Student: The target is a thioesterase domain-containing protein from Alphaproteobacteria.

Target sequence: MTELSVTHPVVTRVAPAELGGPGAPLAEHCSAVAIAALREAVGAGFRMTSLALDVASHPLEDADVELTARIDKRARSIVFASVEARSGMRMVFSAQGLFSAASS

Starting nanobody, numbered sequentially: QVQLQESGGGLVQAGGSLRLSCAGSGRLDGLDALAWFRQAPGKEREFVSSIFRIGGSTVYRDSVKGRFTIARDNAANAVYLQMNSLKPEDTAVYYCAADDDALNREYWGQGTQVTVSS

Co-folded model of the target and the binder:
């Protein structure tokens, strides 16, 4: 049985302003941050083909936002990845991306 | 379901230290985040620090960085806030809080008073 690698989460931080703070996060800011985090986690050789993004209405705290990105599944031609962002203790956005191998 | 209870508050001189503890009636190590918040009279509750289940990373309000340390002890089923170099502006009721995404629930303690005299 071939086991796909279990990845350790990649943890990064962004300032509240990068999500449109202070105040509630903004979807266009969160999407840009999510895409960047997902692409970094997936690495070269793959192209994003779909993105699902959920953005909460909770105000951002006066502190760095914790991003946790992980590979949910890595197959030969497809990668599923996710990222969650937490401000204080609350999740303020989550995103899931589907990546396909670049054609030769 | 988890019930949280804070302890360790009290009166301390400026420059002093206190360690707050938060115990849970259920397991804390499965919760997505554990956090400390505080509220001074007449002010909104504000975030102080958090520790995350995945990665074990910590985040701090800028005004407490370098002075406060959050730590989790899974064997004791507790989370702590070590507060050093205390200032009068740190005077507040401190609340332990937790987030459980799976159950879409937040848990909050009753609070413990910290008073820093000048």
């Amino acid at each position: 049985m071939t086991e796909l690698s279990v990845t350790h989460p990649v943890v990064t931080r962004v300032a509240p302003a990068e999500l449109g703070g202070p105040g509630a996060p903004l979807a266009e800011h969160c999407s840009a941050v999510a895409i960047a985090a997902l692409r970094e986690a997936v690495g070269a050789g793959f192209r994003m083909t779909s993105l699902a993004l959920d953005v909460a209405s909770h105000p951002l705290e006066d502190a760095d936002v914790e991003l946790t990105a992980r590979i949910d599944k890595r197959a030969r031609s497809i990668v599923f990845a996710s990222v969650e962002a937490r401000s204080g203790m609350r999740m303020v956005f989550s995103a899931q991306g589907l990546f396909s191998a670049a054609s030769s | 379901q988890v019930q949280l209870q804070e302890s360790g508050g009290g009166l301390v001189q400026a420059g002093g230290s206190l360690r707050l503890s938060c115990a849970g009636s259920g397991r804390l190590d499965g919760l997505d985040a554990l956090a400390w918040f505080r509220q001074a009279p007449g002010k909104e509750r504000e975030f102080v620090s958090s520790i995350f289940r995945i990665g074990g990373s910590t985040v701090y309000r800028d005004s407490v960085k370098g002075r406060f340390t959050i730590a989790r002890d899974n064997a004791a089923n507790a989370v702590y806030l070590q507060m050093n170099s205390l200032k009068p502006e740190d005077t507040a009721v401190y609340y332990c809080a937790a987030d459980d995404d799976a159950l879409n629930r937040e848990y909050w303690g009753q609070g413990t008073q910290v008073t820093v005299s000048s």

Tutor: Every structure and binding effect here is computed, not measured.

Student: Before I put F52N on the order sheet, does it hurt binding?

Tutor: No, it's predicted to be essentially neutral. In the binder's CDR2, Phe52 rests against target Glu66 and Arg86, whereas Asn52 hydrogen-bonds to Glu66, perhaps offsetting the lost packing. The starting design remains our template, the best so far.

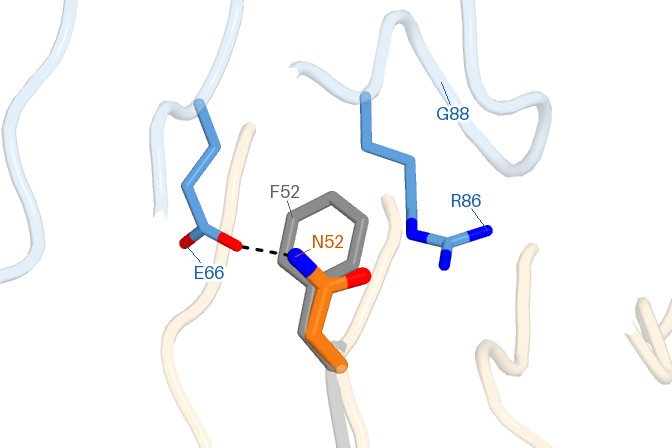
F52N near target Glu66 and Arg86, with the old side chain gray, the new one orange and target residues blue. Each close-up shows one of several predicted models, with close polar atoms joined by dashes; the text follows the consensus of the predictions, so the two can differ.

Student: How's binding affected by A33I, F52L and A98L together?

Tutor: Very negatively, with no reliable complex predicted. The binder's Ala33 in CDR1 lies against target Met89, which Ala98 in CDR3 grazes. Larger side chains may crowd it, but Leu52 could also be responsible.

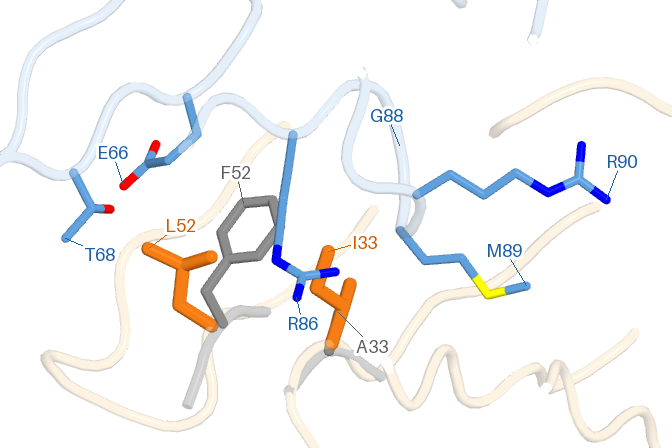
F52L and A33I overlaid on the template's pose, near target Glu66, Arg86 and Met89.

Student: What's the expected outcome of A98P, D101N and E106P?

Tutor: Likely severely impaired, with no dependable pose. In the template's CDR3, Asp101 forms a salt bridge with target Arg86, and Glu106 with target Arg90. Both acids disappear, and the prolines may also distort the loop.

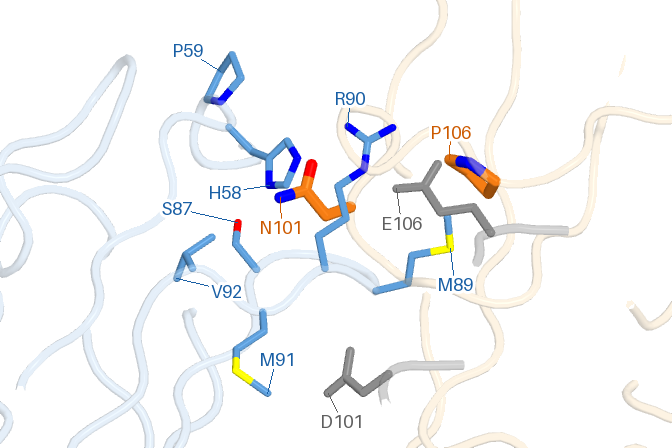
D101N and E106P overlaid on the template's pose, near target Met89, Arg90 and Met91.

Student: What's the net effect of G55Y, A98Y and D99N?

Tutor: A large predicted gain, making this the template. In CDR2, Gly55 had no stable contact, while Tyr55 packs against target Pro9 and Thr68, a plausible use for a broad ring. Asn99 trades aspartate's salt bridge to target Arg86 for a hydrogen bond to Arg90, still touching Met89. Tyr98 only grazes Met89, as alanine did. Binder Phe52 also shifts from target Glu66 toward Ser87, Met89 and Arg90. No single swap can take the credit.

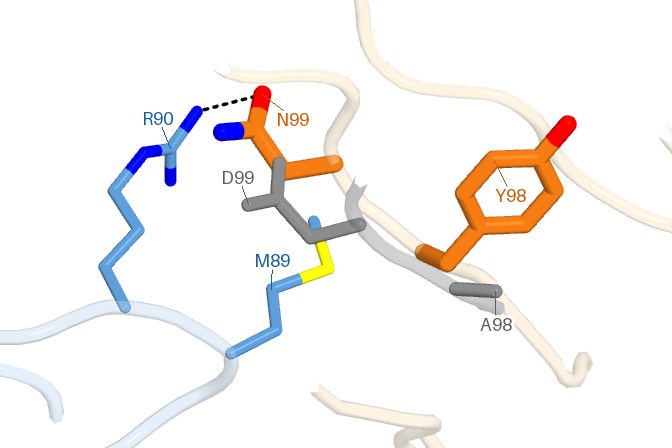
D99N and A98Y near target Met89 and Arg90, with the old binder overlaid on the new pose.

Student: We're deciding which designs to keep. Should F52G bind worse than the template?

Tutor: Yes, it's predicted to be worse. Binder Phe52 covers target Arg86, Ser87, Met89 and Arg90, whereas glycine makes no lasting contact and probably leaves a gap. Binder Ser50 also loses its hydrogen bond to the target's Gly88 backbone.

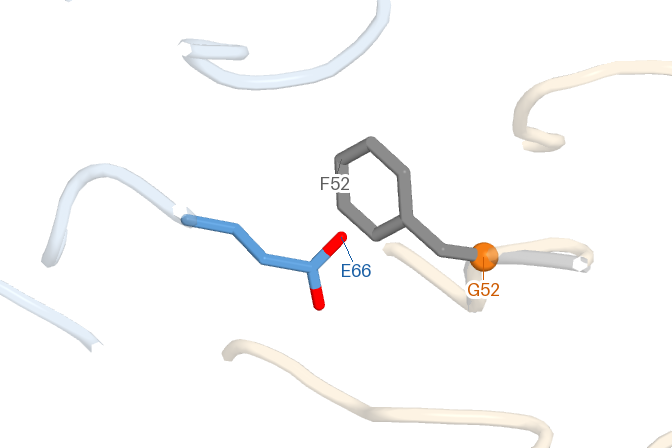
F52G near target Glu66, with the old binder overlaid on the new pose.

Student: True or false: F52M strengthens binding.

Tutor: True, predicted binding improves, and this becomes the template. Met52 keeps the packing on target Arg86 and exchanges the ring's other contacts for Glu66. Its flexibility may let neighbors settle: binder Asp32 gains a salt bridge with Arg86, while Tyr55 reaches target Val11 and hydrogen-bonds to the Pro9 backbone. The binder's Ala33 and Ala35 lose their packing on target Met89.

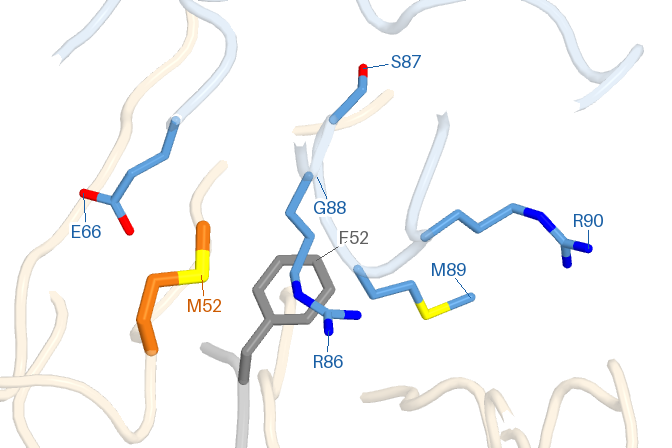
F52M near target Glu66, Arg86 and Met89.

Student: Before I order M52I, Y55G and Y98A together, do they hurt binding?

Tutor: Yes, predicted binding suffers. Ile52 touches target Glu66 and Arg86 as methionine did, and Ala98 still grazes Met89, but Gly55 gives up tyrosine's hold on Pro9 and Val11. Binder Asp32 also loses target Arg86, and Asn99 loses Arg90, so several losses may contribute.

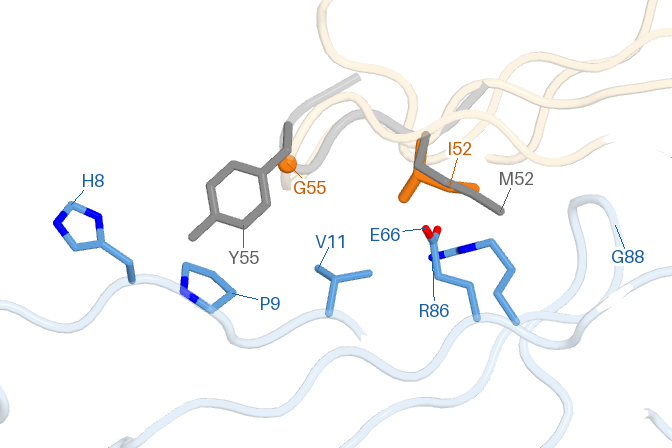
M52I and Y55G near target Pro9, Val11, Glu66 and Arg86.

Student: How's binding affected by L31F, M52I and Y98A?

Tutor: Negatively, the prediction says. Binder position 31 in CDR1 makes no lasting contact either way, and positions 52 and 98 keep their partners. Yet with Tyr55 retained, Asp32 and Asn99 again lose their target arginines. That suggests M52I, Y98A or both act indirectly.

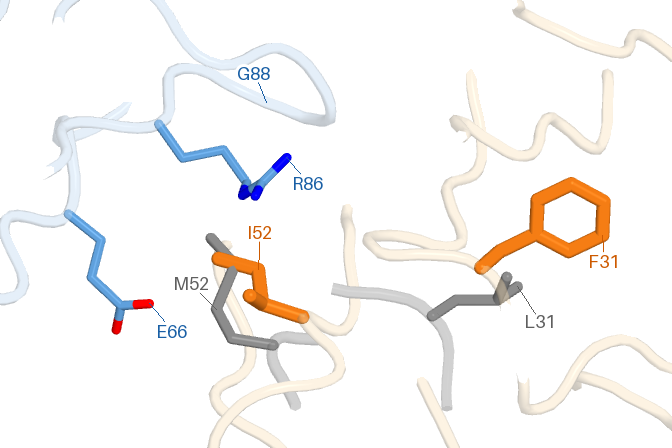
M52I and L31F near target Glu66, Arg86 and Gly88.

Student: What's the expected outcome of S50D?

Tutor: Likely badly impaired, with no trustworthy pose. The template's Ser50, in CDR2, only brushes target Gly88. Aspartate would put a negative charge near that backbone and the target's acidic Glu66, which is probably costly.

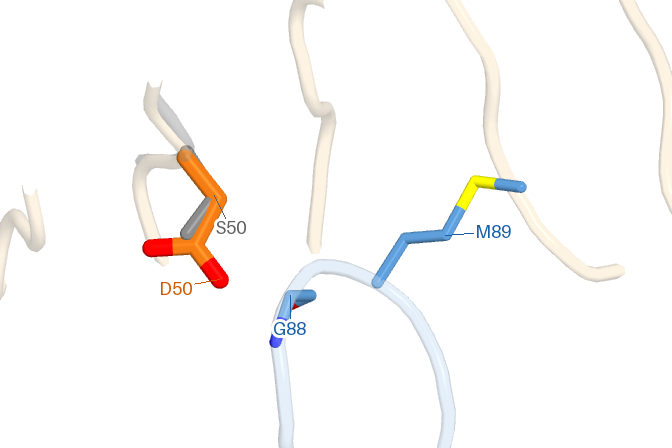
S50D overlaid on the template's pose, near target Gly88 and Met89.

Student: What's the net effect of S50A?

Tutor: Essentially none is predicted, so the template stays. Ala50 sits more snugly on target Gly88 than serine did, and the binder's Ala33 and Ala35 regain Met89. The serine hydroxyl seems dispensable here, and extra contacts need not bring a gain.

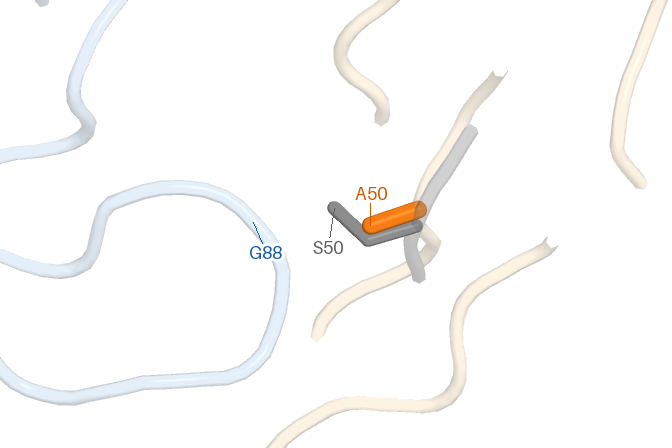
S50A beside target Gly88.

Student: Should A97L bind worse than the template?

Tutor: Yes, far worse by prediction, with no convincing complex. Ala97, at the base of CDR3, lies against target Met89, as do framework residues Phe37 and Trp108. Leucine probably takes up the room that methionine needs.

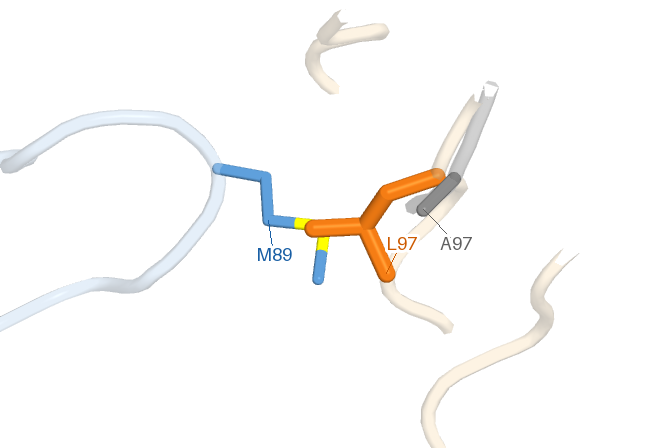
A97L overlaid on the template's pose, beside target Met89.

Student: True or false: N99L strengthens binding.

Tutor: False; predicted binding gets much weaker, and no reliable pose emerges. Binder Asn99 touches target Met89 and hydrogen-bonds to Arg90. Leucine is similar in size but nonpolar, so it may suit the arginine's surroundings poorly.

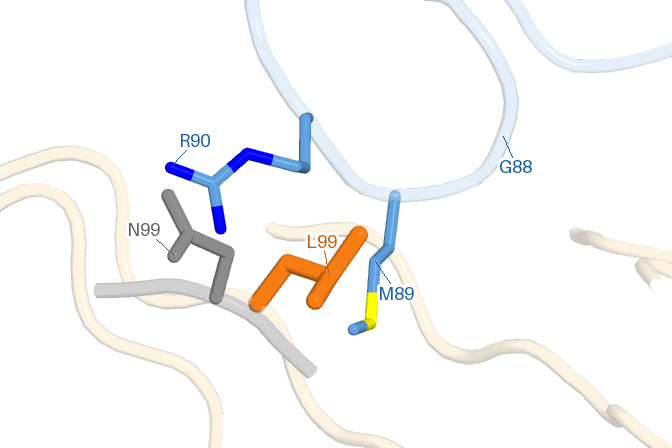
N99L overlaid on the template's pose, near target Gly88, Met89 and Arg90.

Student: Before D32N, A35F and E106D go on the order sheet, do they hurt binding?

Tutor: Yes, predicted binding suffers greatly, leaving the pose uncertain. Asn32 removes the charge paired with target Arg86, Phe35 puts a ring where alanine only grazed Met89, and Asp106 shortens the acid paired with Arg90. Their effects can't be separated here.

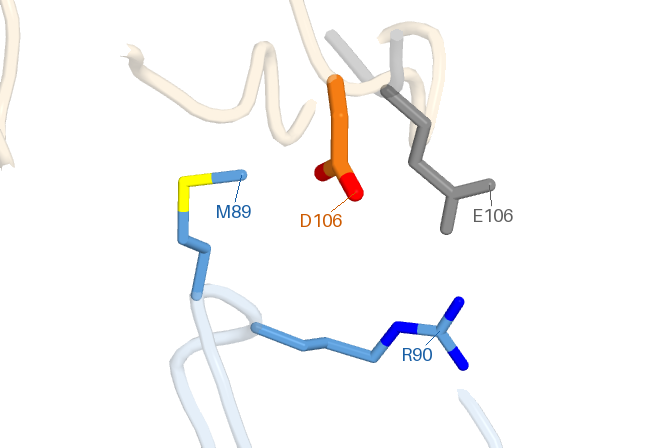
E106D near target Met89 and Arg90.

Student: How's binding affected by S50N, I54V and E106D?

Tutor: Positively in the prediction, so all three enter the template. Where serine brushed target Gly88, Asn50 hydrogen-bonds to its backbone and to Glu66, as an uncharged amide can. Ile54 only skimmed target Val11, while the smaller Val54 nestles against Pro9, Val11 and Thr68. Asp106 keeps the Arg90 salt bridge and Met89 contact, so E106D alone probably doesn't explain the previous round. Binder Val59 gains target Ala63 and Asp64, though Asn99 and Asn104 lose their hydrogen bonds to Arg90. The gain belongs to the combination.

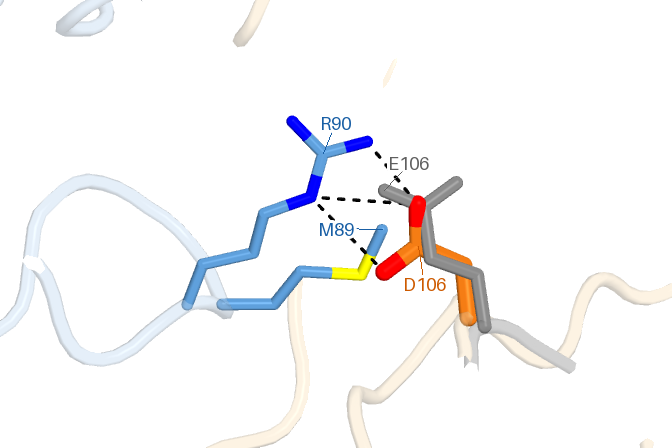
E106D beside target Met89 and Arg90.

Student: What's the expected outcome of D32V, N99E and D106W?

Tutor: Likely heavily impaired, with no credible pose. The binder loses the acids paired with target Arg86 and Arg90. Glu99 adds charge where asparagine lay against Met89 and Arg90, but apparently can't compensate, and tryptophan may be too bulky.

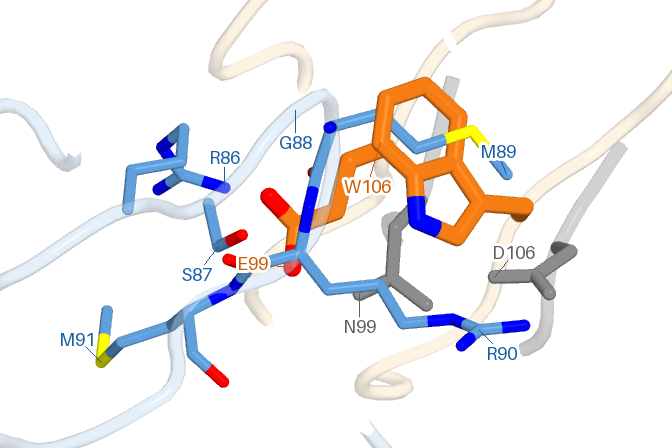
N99E and D106W overlaid on the template's pose, near target Arg86, Met89 and Arg90.

Student: What's the net effect of V59S, D101S and D106Y?

Tutor: A large predicted loss, with no settled pose. Serine offers less surface than binder Val59, which rests on target Ala63, Asp64 and Glu66. The other swaps remove the acids facing Arg86 and Arg90, another plausible cause.

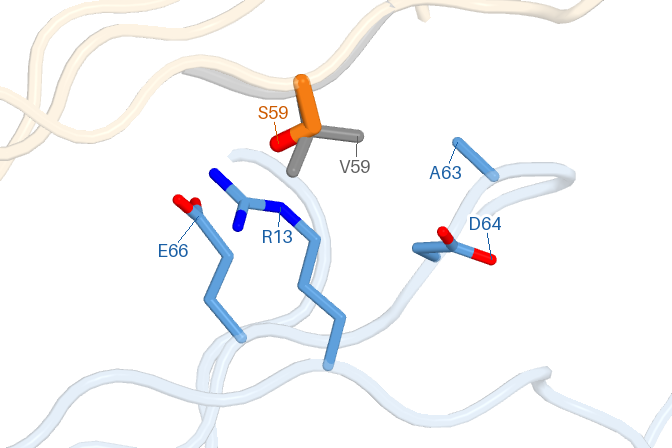
V59S overlaid on the template's pose, near target Ala63, Asp64 and Glu66.

Student: Should we expect N50Q, S57W and D106L to bind worse than the template?

Tutor: Yes, much worse, with no dependable complex predicted. Binder Ser57 hydrogen-bonds to target Arg13 and Glu66, where tryptophan may not fit. Glutamine may overshoot Asn50's partners, and Leu106 can't form the salt bridge to target Arg90.

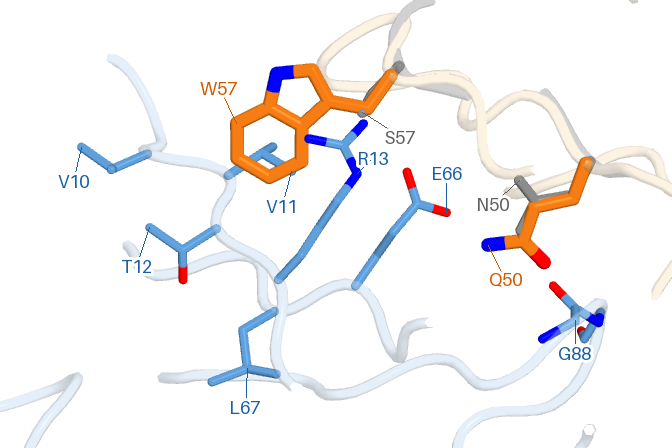
S57W and N50Q overlaid on the template's pose, near target Arg13, Glu66 and Gly88.

Student: True or false: T58E, A97I and D101I together strengthen binding.

Tutor: False; predicted binding weakens sharply, without a reliable pose. Binder Thr58 bonds to target Arg13 through its backbone, which glutamate could in principle preserve. Likelier causes are Ile97 crowding target Met89, as leucine seemed to, and Ile101 removing a salt bridge to Arg86.

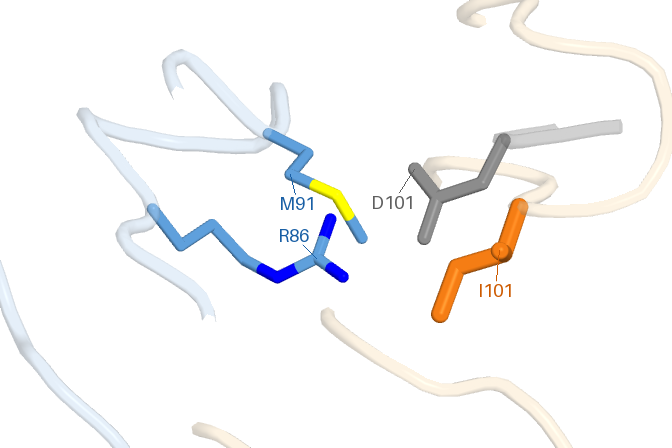
D101I overlaid on the template's pose, near target Arg86 and Met91.

Student: Before I order A33G, A97S and D101E, do they hurt binding?

Tutor: Yes, severely in the prediction, with no trustworthy pose. Gly33 removes a methyl that only grazed target Arg86, Gly88 and Met89. Ser97 puts a hydroxyl against Met89, and Glu101 lengthens the acid touching Arg86 and Met91. These contacts don't readily explain so large a loss.

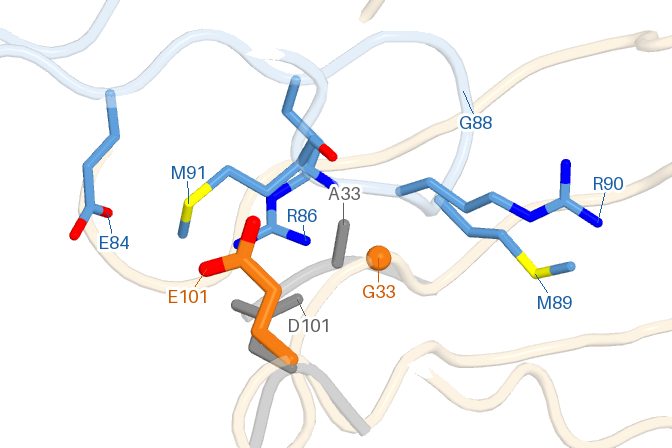
D101E and A33G overlaid on the template's pose, near target Glu84, Arg86 and Met89.

Student: Which design is best overall?

Tutor: The template from round 14, carrying S50N, F52M, I54V, G55Y, A98Y, D99N and E106D. It has a confidently modelled interface and is predicted to bind far better than the start.

Final sequence: QVQLQESGGGLVQAGGSLRLSCAGSGRLDGLDALAWFRQAPGKEREFVSNIMRVYGSTVYRDSVKGRFTIARDNAANAVYLQMNSLKPEDTAVYYCAYNDDALNRDYWGQGTQVTVSS

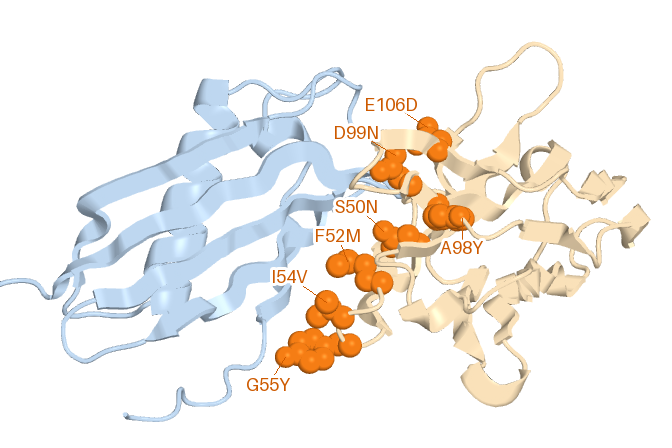
The final complex, with the target pale blue, the binder pale orange and side chains that differ from the start as orange spheres.

Student: So what does this target want from a binder?

Tutor: The predictions favor room for target Met89, among the binder's small Ala97, polar Asn99 and aromatic Phe37 and Trp108. They favor acids at binder positions 32 and 101 for target Arg86, and at 106 for Arg90, although those positions were only changed in combinations.

In CDR2, they favor flexible Met52 and neutral hydrogen bonders, Asn50 and Ser57, around target Glu66. Val54 and Tyr55 cover the target's Pro9 and Val11 patch, while Val59 and framework Phe47 rest on its loop around Ala63.

They disfavor aspartate at binder position 50, glycine at 52, and leucine at 97 or 99, each of which lowers predicted binding on its own.